Student: The target is the DUF5776 domain-containing protein from Staphylococcus equorum: MTADKAFVTEINLNKIEGYVSHIPKSVEVIKKCKLYETISFNNDPIKTLKPGMTLDIVDLAFTDKLTPRLKTSDGYYLTANEKFVDIIN

The starting antibody Fv is: VH: EVQLVESGGGLVQPGGSLRLSCAASGFTISDYETHWVRQAPGKGLEWVAYINAKEGHTSYADSVKGRFTISADTSKNTAYLQMNSLRAEDTAVYYCARSDIEGMPDLDYWGQGTLVTVSS VL: DIQMTQSPSSLSASVGDRVTITCRASQSIDLLLAWYQQKPGKAPKLLIYSADDLQSGVPSRFSGSRSGTDFTLTISSLQPEDFATYYCQQLEKRPWTFGQGTKVEIK

Predicted starting complex, target first:
Amino acid sequence: MTADKAFVTEINLNKIEGYVSHIPKSVEVIKKCKLYETISFNNDPIKTLKPGMTLDIVDLAFTDKLTPRLKTSDGYYLTANEKFVDIIN
Amino acid sequence: EVQLVESGGGLVQPGGSLRLSCAASGFTISDYETHWVRQAPGKGLEWVAYINAKEGHTSYADSVKGRFTISADTSKNTAYLQMNSLRAEDTAVYYCARSDIEGMPDLDYWGQGTLVTVSS
Amino acid sequence: DIQMTQSPSSLSASVGDRVTITCRASQSIDLLLAWYQQKPGKAPKLLIYSADDLQSGVPSRFSGSRSGTDFTLTISSLQPEDFATYYCQQLEKRPWTFGQGTKVEIK
């Protein structure tokens, strides 16, 4: 098993089971989750996202340990886990 | 089934040290936050510390900052609380509990607790 | 730090009574509040998360609600197994502080 960061640099990269695998245009929240200022989710959340809310997405980013996160057009982060979000494209 | 089992509690003199363990089964600790919550005899619950073992993030209550260190060994599926410079007010039952990272936070599973007594 | 002011500190009630326990947060915590039940000698048990979502396996007589920074746990018809101490906890900002607890006793 190589270092987690090595996977971020490779093409077709490491589709991580249960997570969004490409940058969507927008997502719909399907289960309560949180919006954060930072990718790490170690800081205080800034708001609760409820089912039915939609968010415009500009990036699929990764933590240092390669956990996928969605970056909103406003510069905030939420989970990329498909339990919580559906792609709207 | 999800289980958390604390161990390592006991009687210690002021200024002493103890290391508590929180052994997890039924889930992988790096997928969750592990939290320590303590309860002094006859008193309420006090949040102590947390670790996200996957990302390496920790935080501490002001009352223990600089004296307690939370850590994890993912190969043993176990979290630890190293308690140094113990004081009488640290006497409590210490619980470990887990929290979801990607959804809504809550302490959904708790261990049975381990008693730490700091007395001369 | 966010203070959680829980009231009452204790109450006496009979089986079948409707019981209401409140927590007030010292600042906005959105929906990031949980309620726990604790019986003597036991670990706390999660009842309600996200202010009003019932944890799996918890009887439907338990419910939670929010009005601004005021949060309420309601037991619609108290049962013998519900005599316990109840705690709220905010999960907005570390440290994740608890209310001081409410002991529900048999009348």

Tutor: All structures and binding outcomes here come from computation, not measurement.

Student: Numbering each chain sequentially, the first candidate has methionine in place of heavy-chain Lys54, which grazes target Lys65 and Thr67, and histidine in place of light-chain Asp30, which hydrogen-bonds to target Thr48. What happens?

Tutor: Predicted affinity falls sharply. Met54 rests against Thr67, but His30 finds no stable contact. Losing the Thr48 hydrogen bonds may be the main cost.

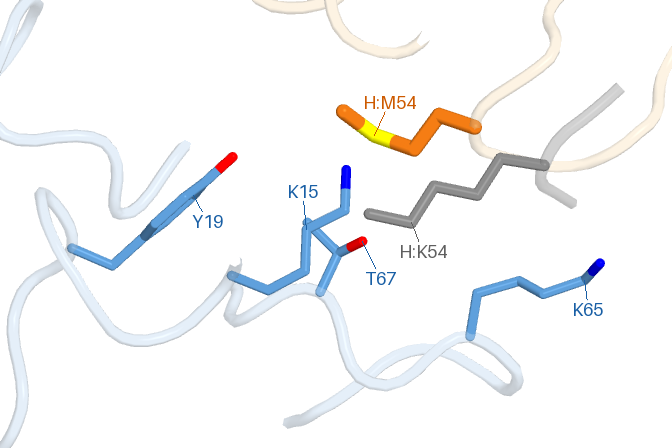
Methionine in place of heavy-chain Lys54 near target Lys65 and Thr67, with the old side chain gray, the new orange and target residues blue. The close-ups each come from a single predicted structure, whose polar contacts are dashed; only those that persist from model to model count as bonds in the text.

Student: What about asparagine in place of heavy-chain Asp100, which brushes target Phe84, and phenylalanine in place of light-chain Asp53, salt-bridged to target Lys32?

Tutor: This ranks far lower, with no reliable binding geometry. Both mutations remove negative charge facing a lysine-rich surface, a plausible cause.

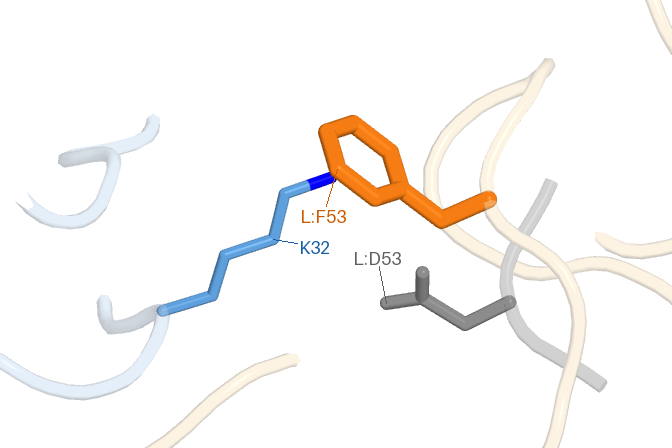
Phenylalanine in place of light-chain Asp53, with target Lys32.

Student: Heavy-chain Met104 lies against target Lys32, Cys33, Lys34 and Thr48, and light-chain Asp52 pairs with Lys32. Suppose we put glutamate in place of Met104 and asparagine in place of Asp52?

Tutor: That is predicted to diminish binding greatly, and the complex's arrangement becomes uncertain. Glutamate probably suits a nonpolar contact poorly, and asparagine cannot form a salt bridge.

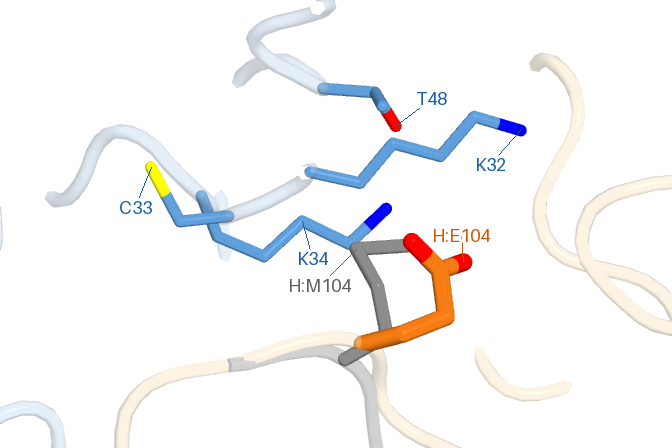
Glutamate in place of heavy-chain Met104, with target Lys32, Cys33, Lys34 and Thr48.

Student: And aspartate in place of heavy-chain Lys54, near target Lys65, with histidine in place of light-chain Lys93, which touches target Asp44?

Tutor: Predicted affinity decreases. Asp54 meets Lys65 and His93 hydrogen-bonds to Asp44, but heavy-chain Glu55 trades target Thr63 and Thr67 for Ser40 and Asn42. The adjacent acid may displace it.

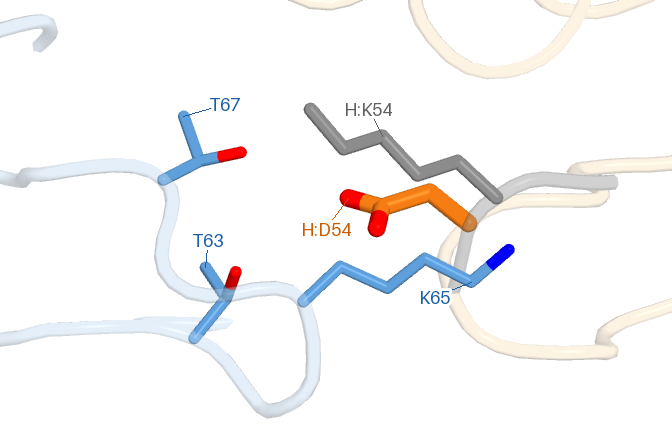
Aspartate in place of heavy-chain Lys54, with target Thr63, Lys65 and Thr67.

Student: Light-chain Leu32 skims target Lys34, Pro45 and Thr48, while light-chain Glu92 skims Asp44 and Pro45. How do alanine in place of Leu32 and leucine in place of Glu92 fare?

Tutor: They rank about level, so the starting design remains the current lead. Leu92 settles against Pro45 while Ala32 loses touch, so a gain and a loss may cancel.

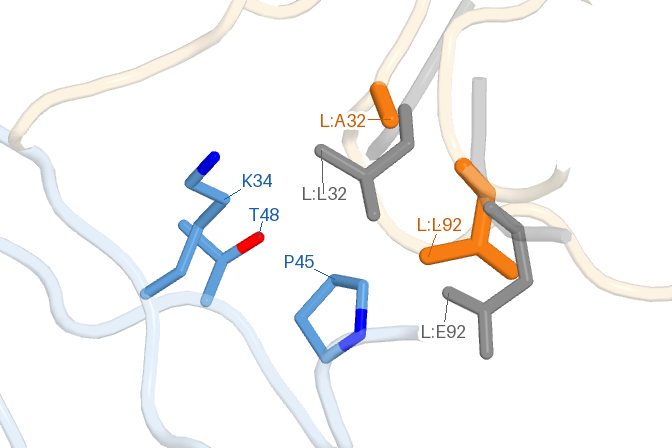
Alanine in place of light-chain Leu32 and leucine in place of Glu92, with target Lys34, Pro45 and Thr48.

Student: Heavy-chain Glu102 salt-bridges to target Arg69 and hydrogen-bonds to Tyr19 and Thr79, and light-chain Leu31 leans on target Thr48. What about aspartate in place of Glu102 and glycine in place of Leu31?

Tutor: Predicted affinity rises, and this becomes the current lead. Asp102 keeps Arg69 and Thr79 and trades Tyr19 for target Phe84, while heavy-chain Asp100 gains a salt bridge to target Lys31. Gly31 makes no lasting contact, so a snugger fit of the shorter acid is the likelier explanation.

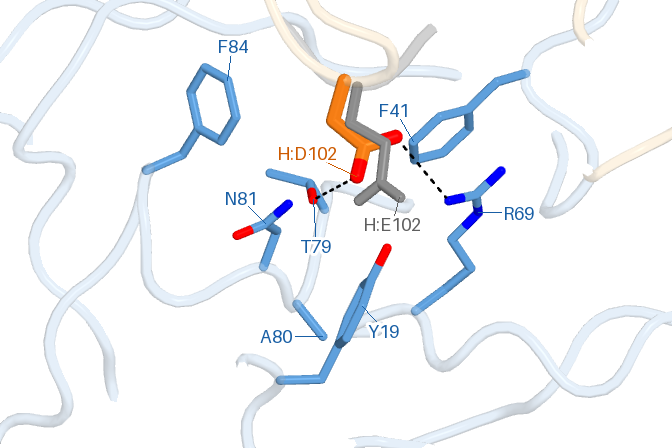
Aspartate in place of heavy-chain Glu102, with target Tyr19, Arg69, Thr79 and Phe84.

Student: Next comes arginine in place of heavy-chain His57, which contacts target Ser40 and Asn42, and valine in place of light-chain Leu32, now against target Thr48.

Tutor: The candidate ranks much lower. Arg57 hydrogen-bonds to the Ser40 backbone but brings positive charge near target Arg69, and Val32 hardly reaches Thr48. Since alanine was tolerated at 32, repulsion seems the likelier problem.

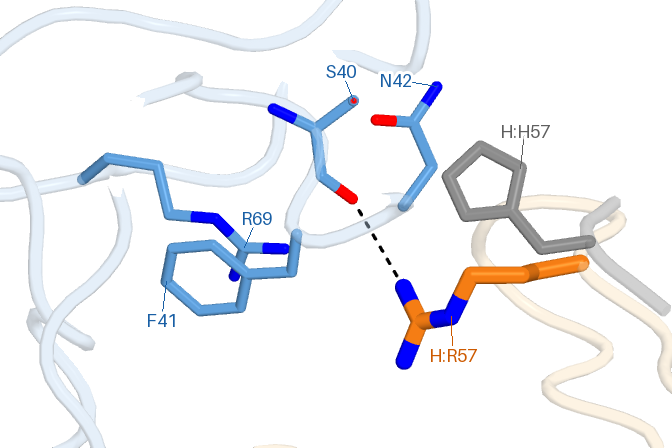
Arginine in place of heavy-chain His57, with target Ser40, Asn42 and Arg69.

Student: Light-chain Ser50 hydrogen-bonds to target Lys32, which light-chain Asp53 now only grazes. What of arginine in place of Ser50 and tryptophan in place of Asp53?

Tutor: Predicted affinity falls steeply, and no trustworthy placement emerges. Added bulk and a more positive charge probably sit badly beside that lysine.

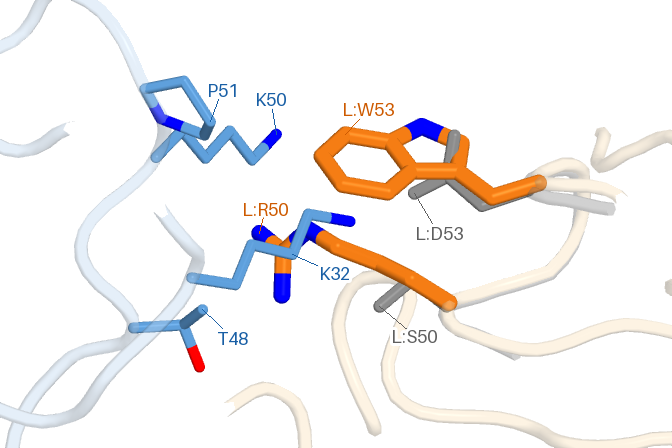
Arginine in place of light-chain Ser50 and tryptophan in place of Asp53, laid onto the earlier design's pose near target Lys32 and Lys50.

Student: Heavy-chain Asp100 pairs with target Lys31 and Lys83 and touches Phe84. Suppose we use alanine in place of Asp100, and threonine in place of light-chain Asp53, at the edge of target Lys32?

Tutor: These are predicted to diminish binding severely. Thr53 hydrogen-bonds to Lys32, but Ala100 holds nothing. Removing acids from this basic face again looks costly.

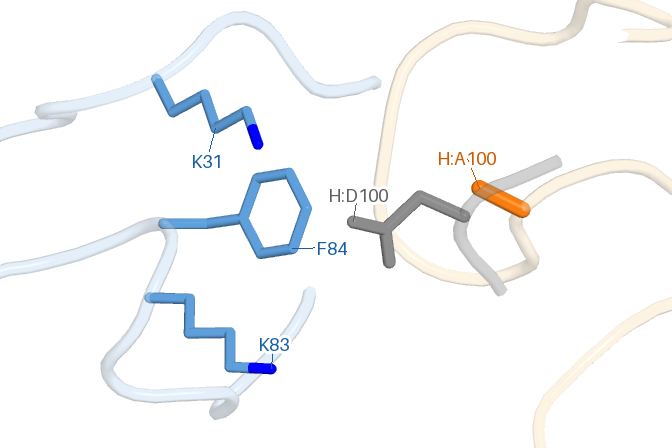
Alanine in place of heavy-chain Asp100, with target Lys31, Lys83 and Phe84.

Student: How about serine in place of heavy-chain Tyr32, which brushes target Lys83, and arginine in place of heavy-chain Met104, nestled against target Lys32 through Lys34 and Thr48?

Tutor: That ranks far lower. Ser32 makes no stable contact, and Arg104 gives up methionine's packing and approaches target Lys31, which likely repels it.

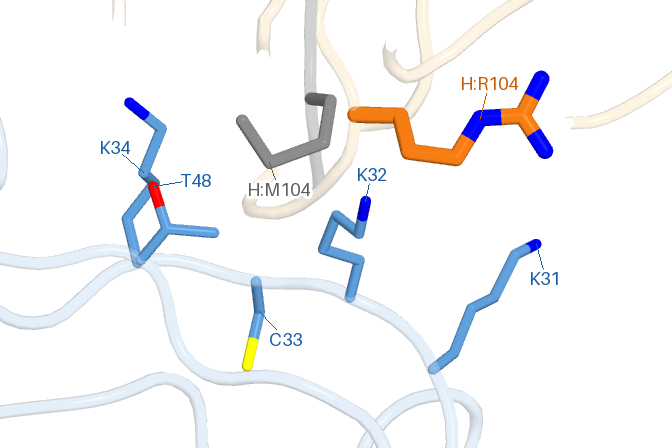
Arginine in place of heavy-chain Met104, with target Lys31 through Lys34 and Thr48.

Student: And leucine in place of that same heavy-chain Met104, with arginine in place of light-chain Lys93, now only just touching target Asp44?

Tutor: Predicted affinity is essentially unchanged, so the current lead stays. Leu104 lies against target Lys32 and Lys34, and Arg93 salt-bridges to Asp44. Position 104 seems to need a nonpolar side chain against the lysines' hydrocarbon stems.

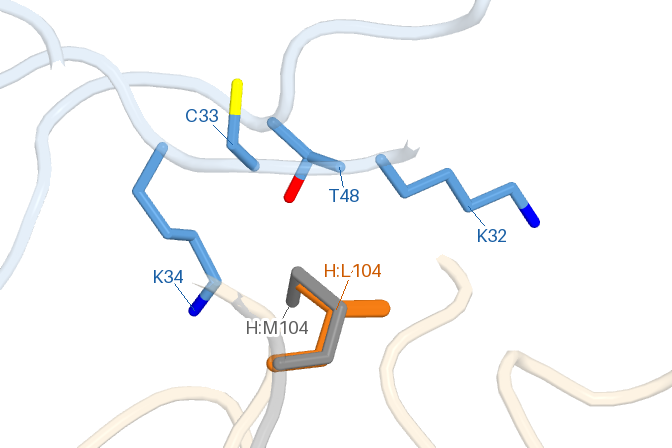
Leucine in place of heavy-chain Met104, with target Lys32, Cys33, Lys34 and Thr48.

Student: In the current lead, heavy-chain Lys54 hydrogen-bonds to target Tyr19, and heavy-chain His57 touches target Ser40 and Asn42. What about methionine in place of Lys54 and glutamine in place of His57?

Tutor: Predicted affinity decreases. Met54 shifts to target Lys15, and Gln57 retains only Asn42. Either lost contact could be responsible.

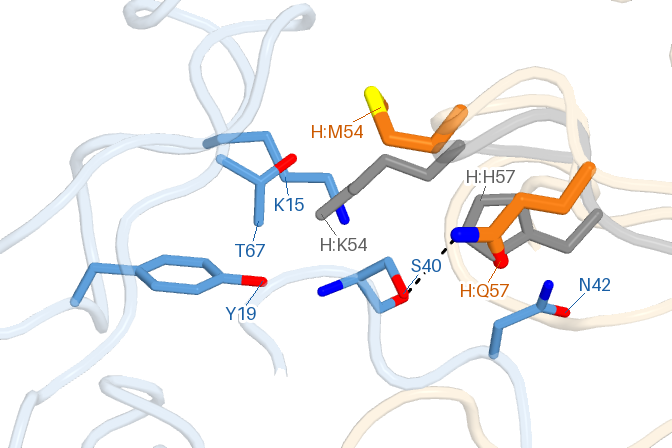
Methionine in place of heavy-chain Lys54 and glutamine in place of His57, with target Lys15, Tyr19, Ser40 and Asn42.

Student: Then tyrosine in place of heavy-chain Lys54, bonded to target Tyr19, and phenylalanine in place of light-chain Leu32, resting on target Thr48?

Tutor: The pair is predicted to boost binding, and both enter the current lead. Tyr54 lies along target Lys65 and hydrogen-bonds to its backbone, while Phe32 meets target Lys34, Pro45 and Lys47. Heavy-chain Ile101 gains a backbone hydrogen bond to Lys34, though heavy-chain Asp100 loses its salt bridges. Broad rings probably cover lysine stems well, but the credit cannot be divided.

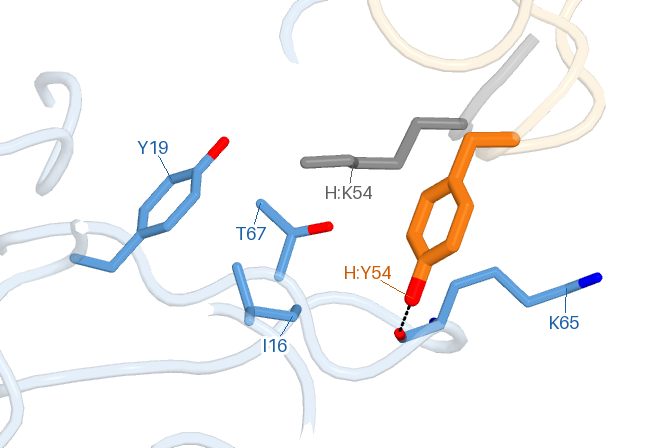
Tyrosine in place of heavy-chain Lys54, with target Tyr19, Lys65 and Thr67.

Student: Light-chain Ser50 now touches target Lys32, and light-chain Asp53 salt-bridges to it. What about glutamate in place of each?

Tutor: This ranks much lower. Glu50 touches Lys32 without a salt bridge, Glu53 loses contact, and heavy-chain Ile101 loses its bond to target Lys34. Negative charge alone seems insufficient, and side-chain length probably matters too.

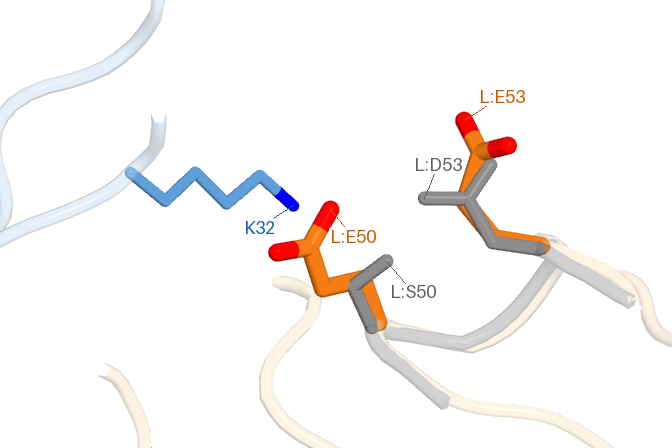
Glutamate in place of light-chain Ser50 and Asp53 near target Lys32, with the old binder laid onto the new pose.

Student: Light-chain Gly31 scarcely reaches target Thr48, and light-chain Glu92 sits near the like-charged target Asp44. What happens with leucine in place of each?

Tutor: Predicted affinity increases, making this the current lead. The restored Leu31 rests on Thr48, Leu92 on target Pro45, and heavy-chain Tyr50 gains a hydrogen bond to target Asn42. Added packing and relief of repulsion may both help. Leu92's earlier neutral showing came alongside Ala32, so context may matter.

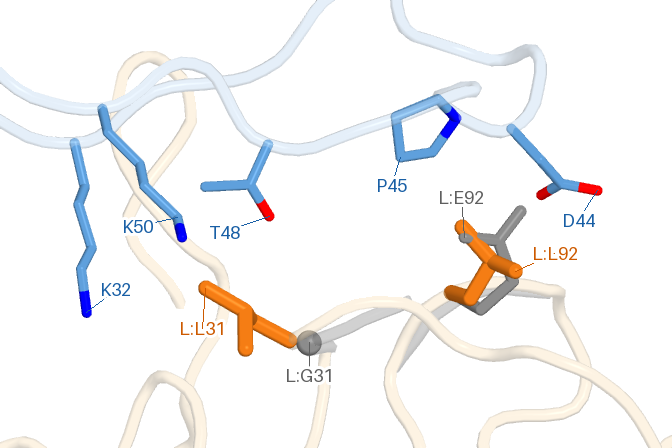
Leucine in place of light-chain Gly31 and Glu92, with target Asp44, Pro45 and Thr48.

Student: Heavy-chain Asp102 now engages target Arg69, Thr79, Asn81 and Phe84. What about serine in place of Asp102, with isoleucine in place of light-chain Leu31, against target Thr48?

Tutor: Predicted affinity falls a long way. Ile31 still touches Thr48, and Ser102 keeps Thr79 and Phe84 but loses Arg69 and Asn81. The missing salt bridge is the likeliest cause.

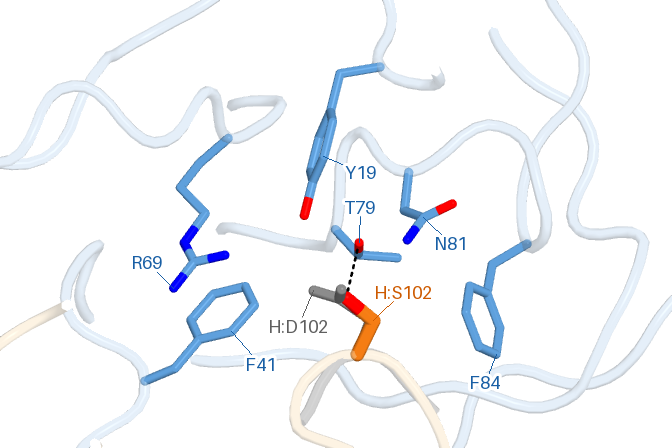
Serine in place of heavy-chain Asp102, with target Arg69, Thr79, Asn81 and Phe84.

Student: Which design is best overall?

Tutor: The one carrying heavy-chain Tyr54 and Asp102 with light-chain Phe32 and Leu92, and the original light-chain Leu31 restored. It ranks far higher than the start, with a confidently predicted interface: VH: EVQLVESGGGLVQPGGSLRLSCAASGFTISDYETHWVRQAPGKGLEWVAYINAYEGHTSYADSVKGRFTISADTSKNTAYLQMNSLRAEDTAVYYCARSDIDGMPDLDYWGQGTLVTVSS VL: DIQMTQSPSSLSASVGDRVTITCRASQSIDLFLAWYQQKPGKAPKLLIYSADDLQSGVPSRFSGSRSGTDFTLTISSLQPEDFATYYCQQLLKRPWTFGQGTKVEIK

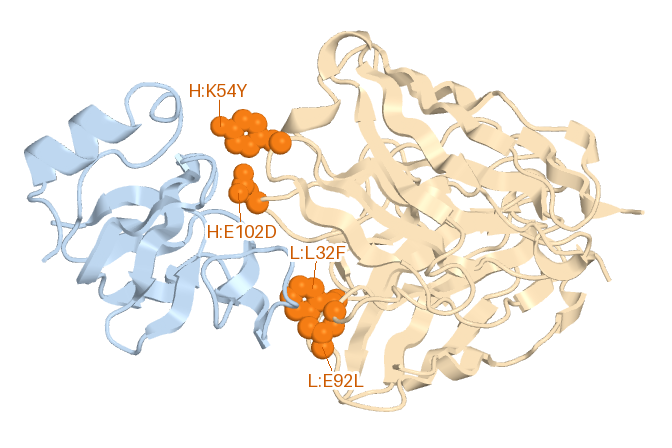
The final complex, with the target pale blue, the binder pale orange and side chains that differ from the start as orange spheres.

Student: So what does this target want from a binder?

Tutor: Mutations came in pairs, so individual roles are inferred. The predictions favor short, well-placed acids: aspartate at heavy-chain 102 for target Arg69, at light-chain 52 and 53 for target Lys32, and at light-chain 30 for target Thr48. Heavy-chain Glu55, bonded to target Thr63 and Thr67, looks worth keeping, as do heavy-chain His57 and Asp100.

They also favor rings against target lysines, with tyrosine at heavy-chain 54 and phenylalanine at light-chain 32. Methionine or leucine suits heavy-chain 104, beside the loop backbone that holds target Lys34, and leucines at light-chain 31 and 92 cover target Thr48 and Pro45.

They disfavor charge at heavy-chain 104, arginine near the target's Arg69 or Lys32, larger side chains at light-chain 50 and 53, and removing the acids that face this basic surface.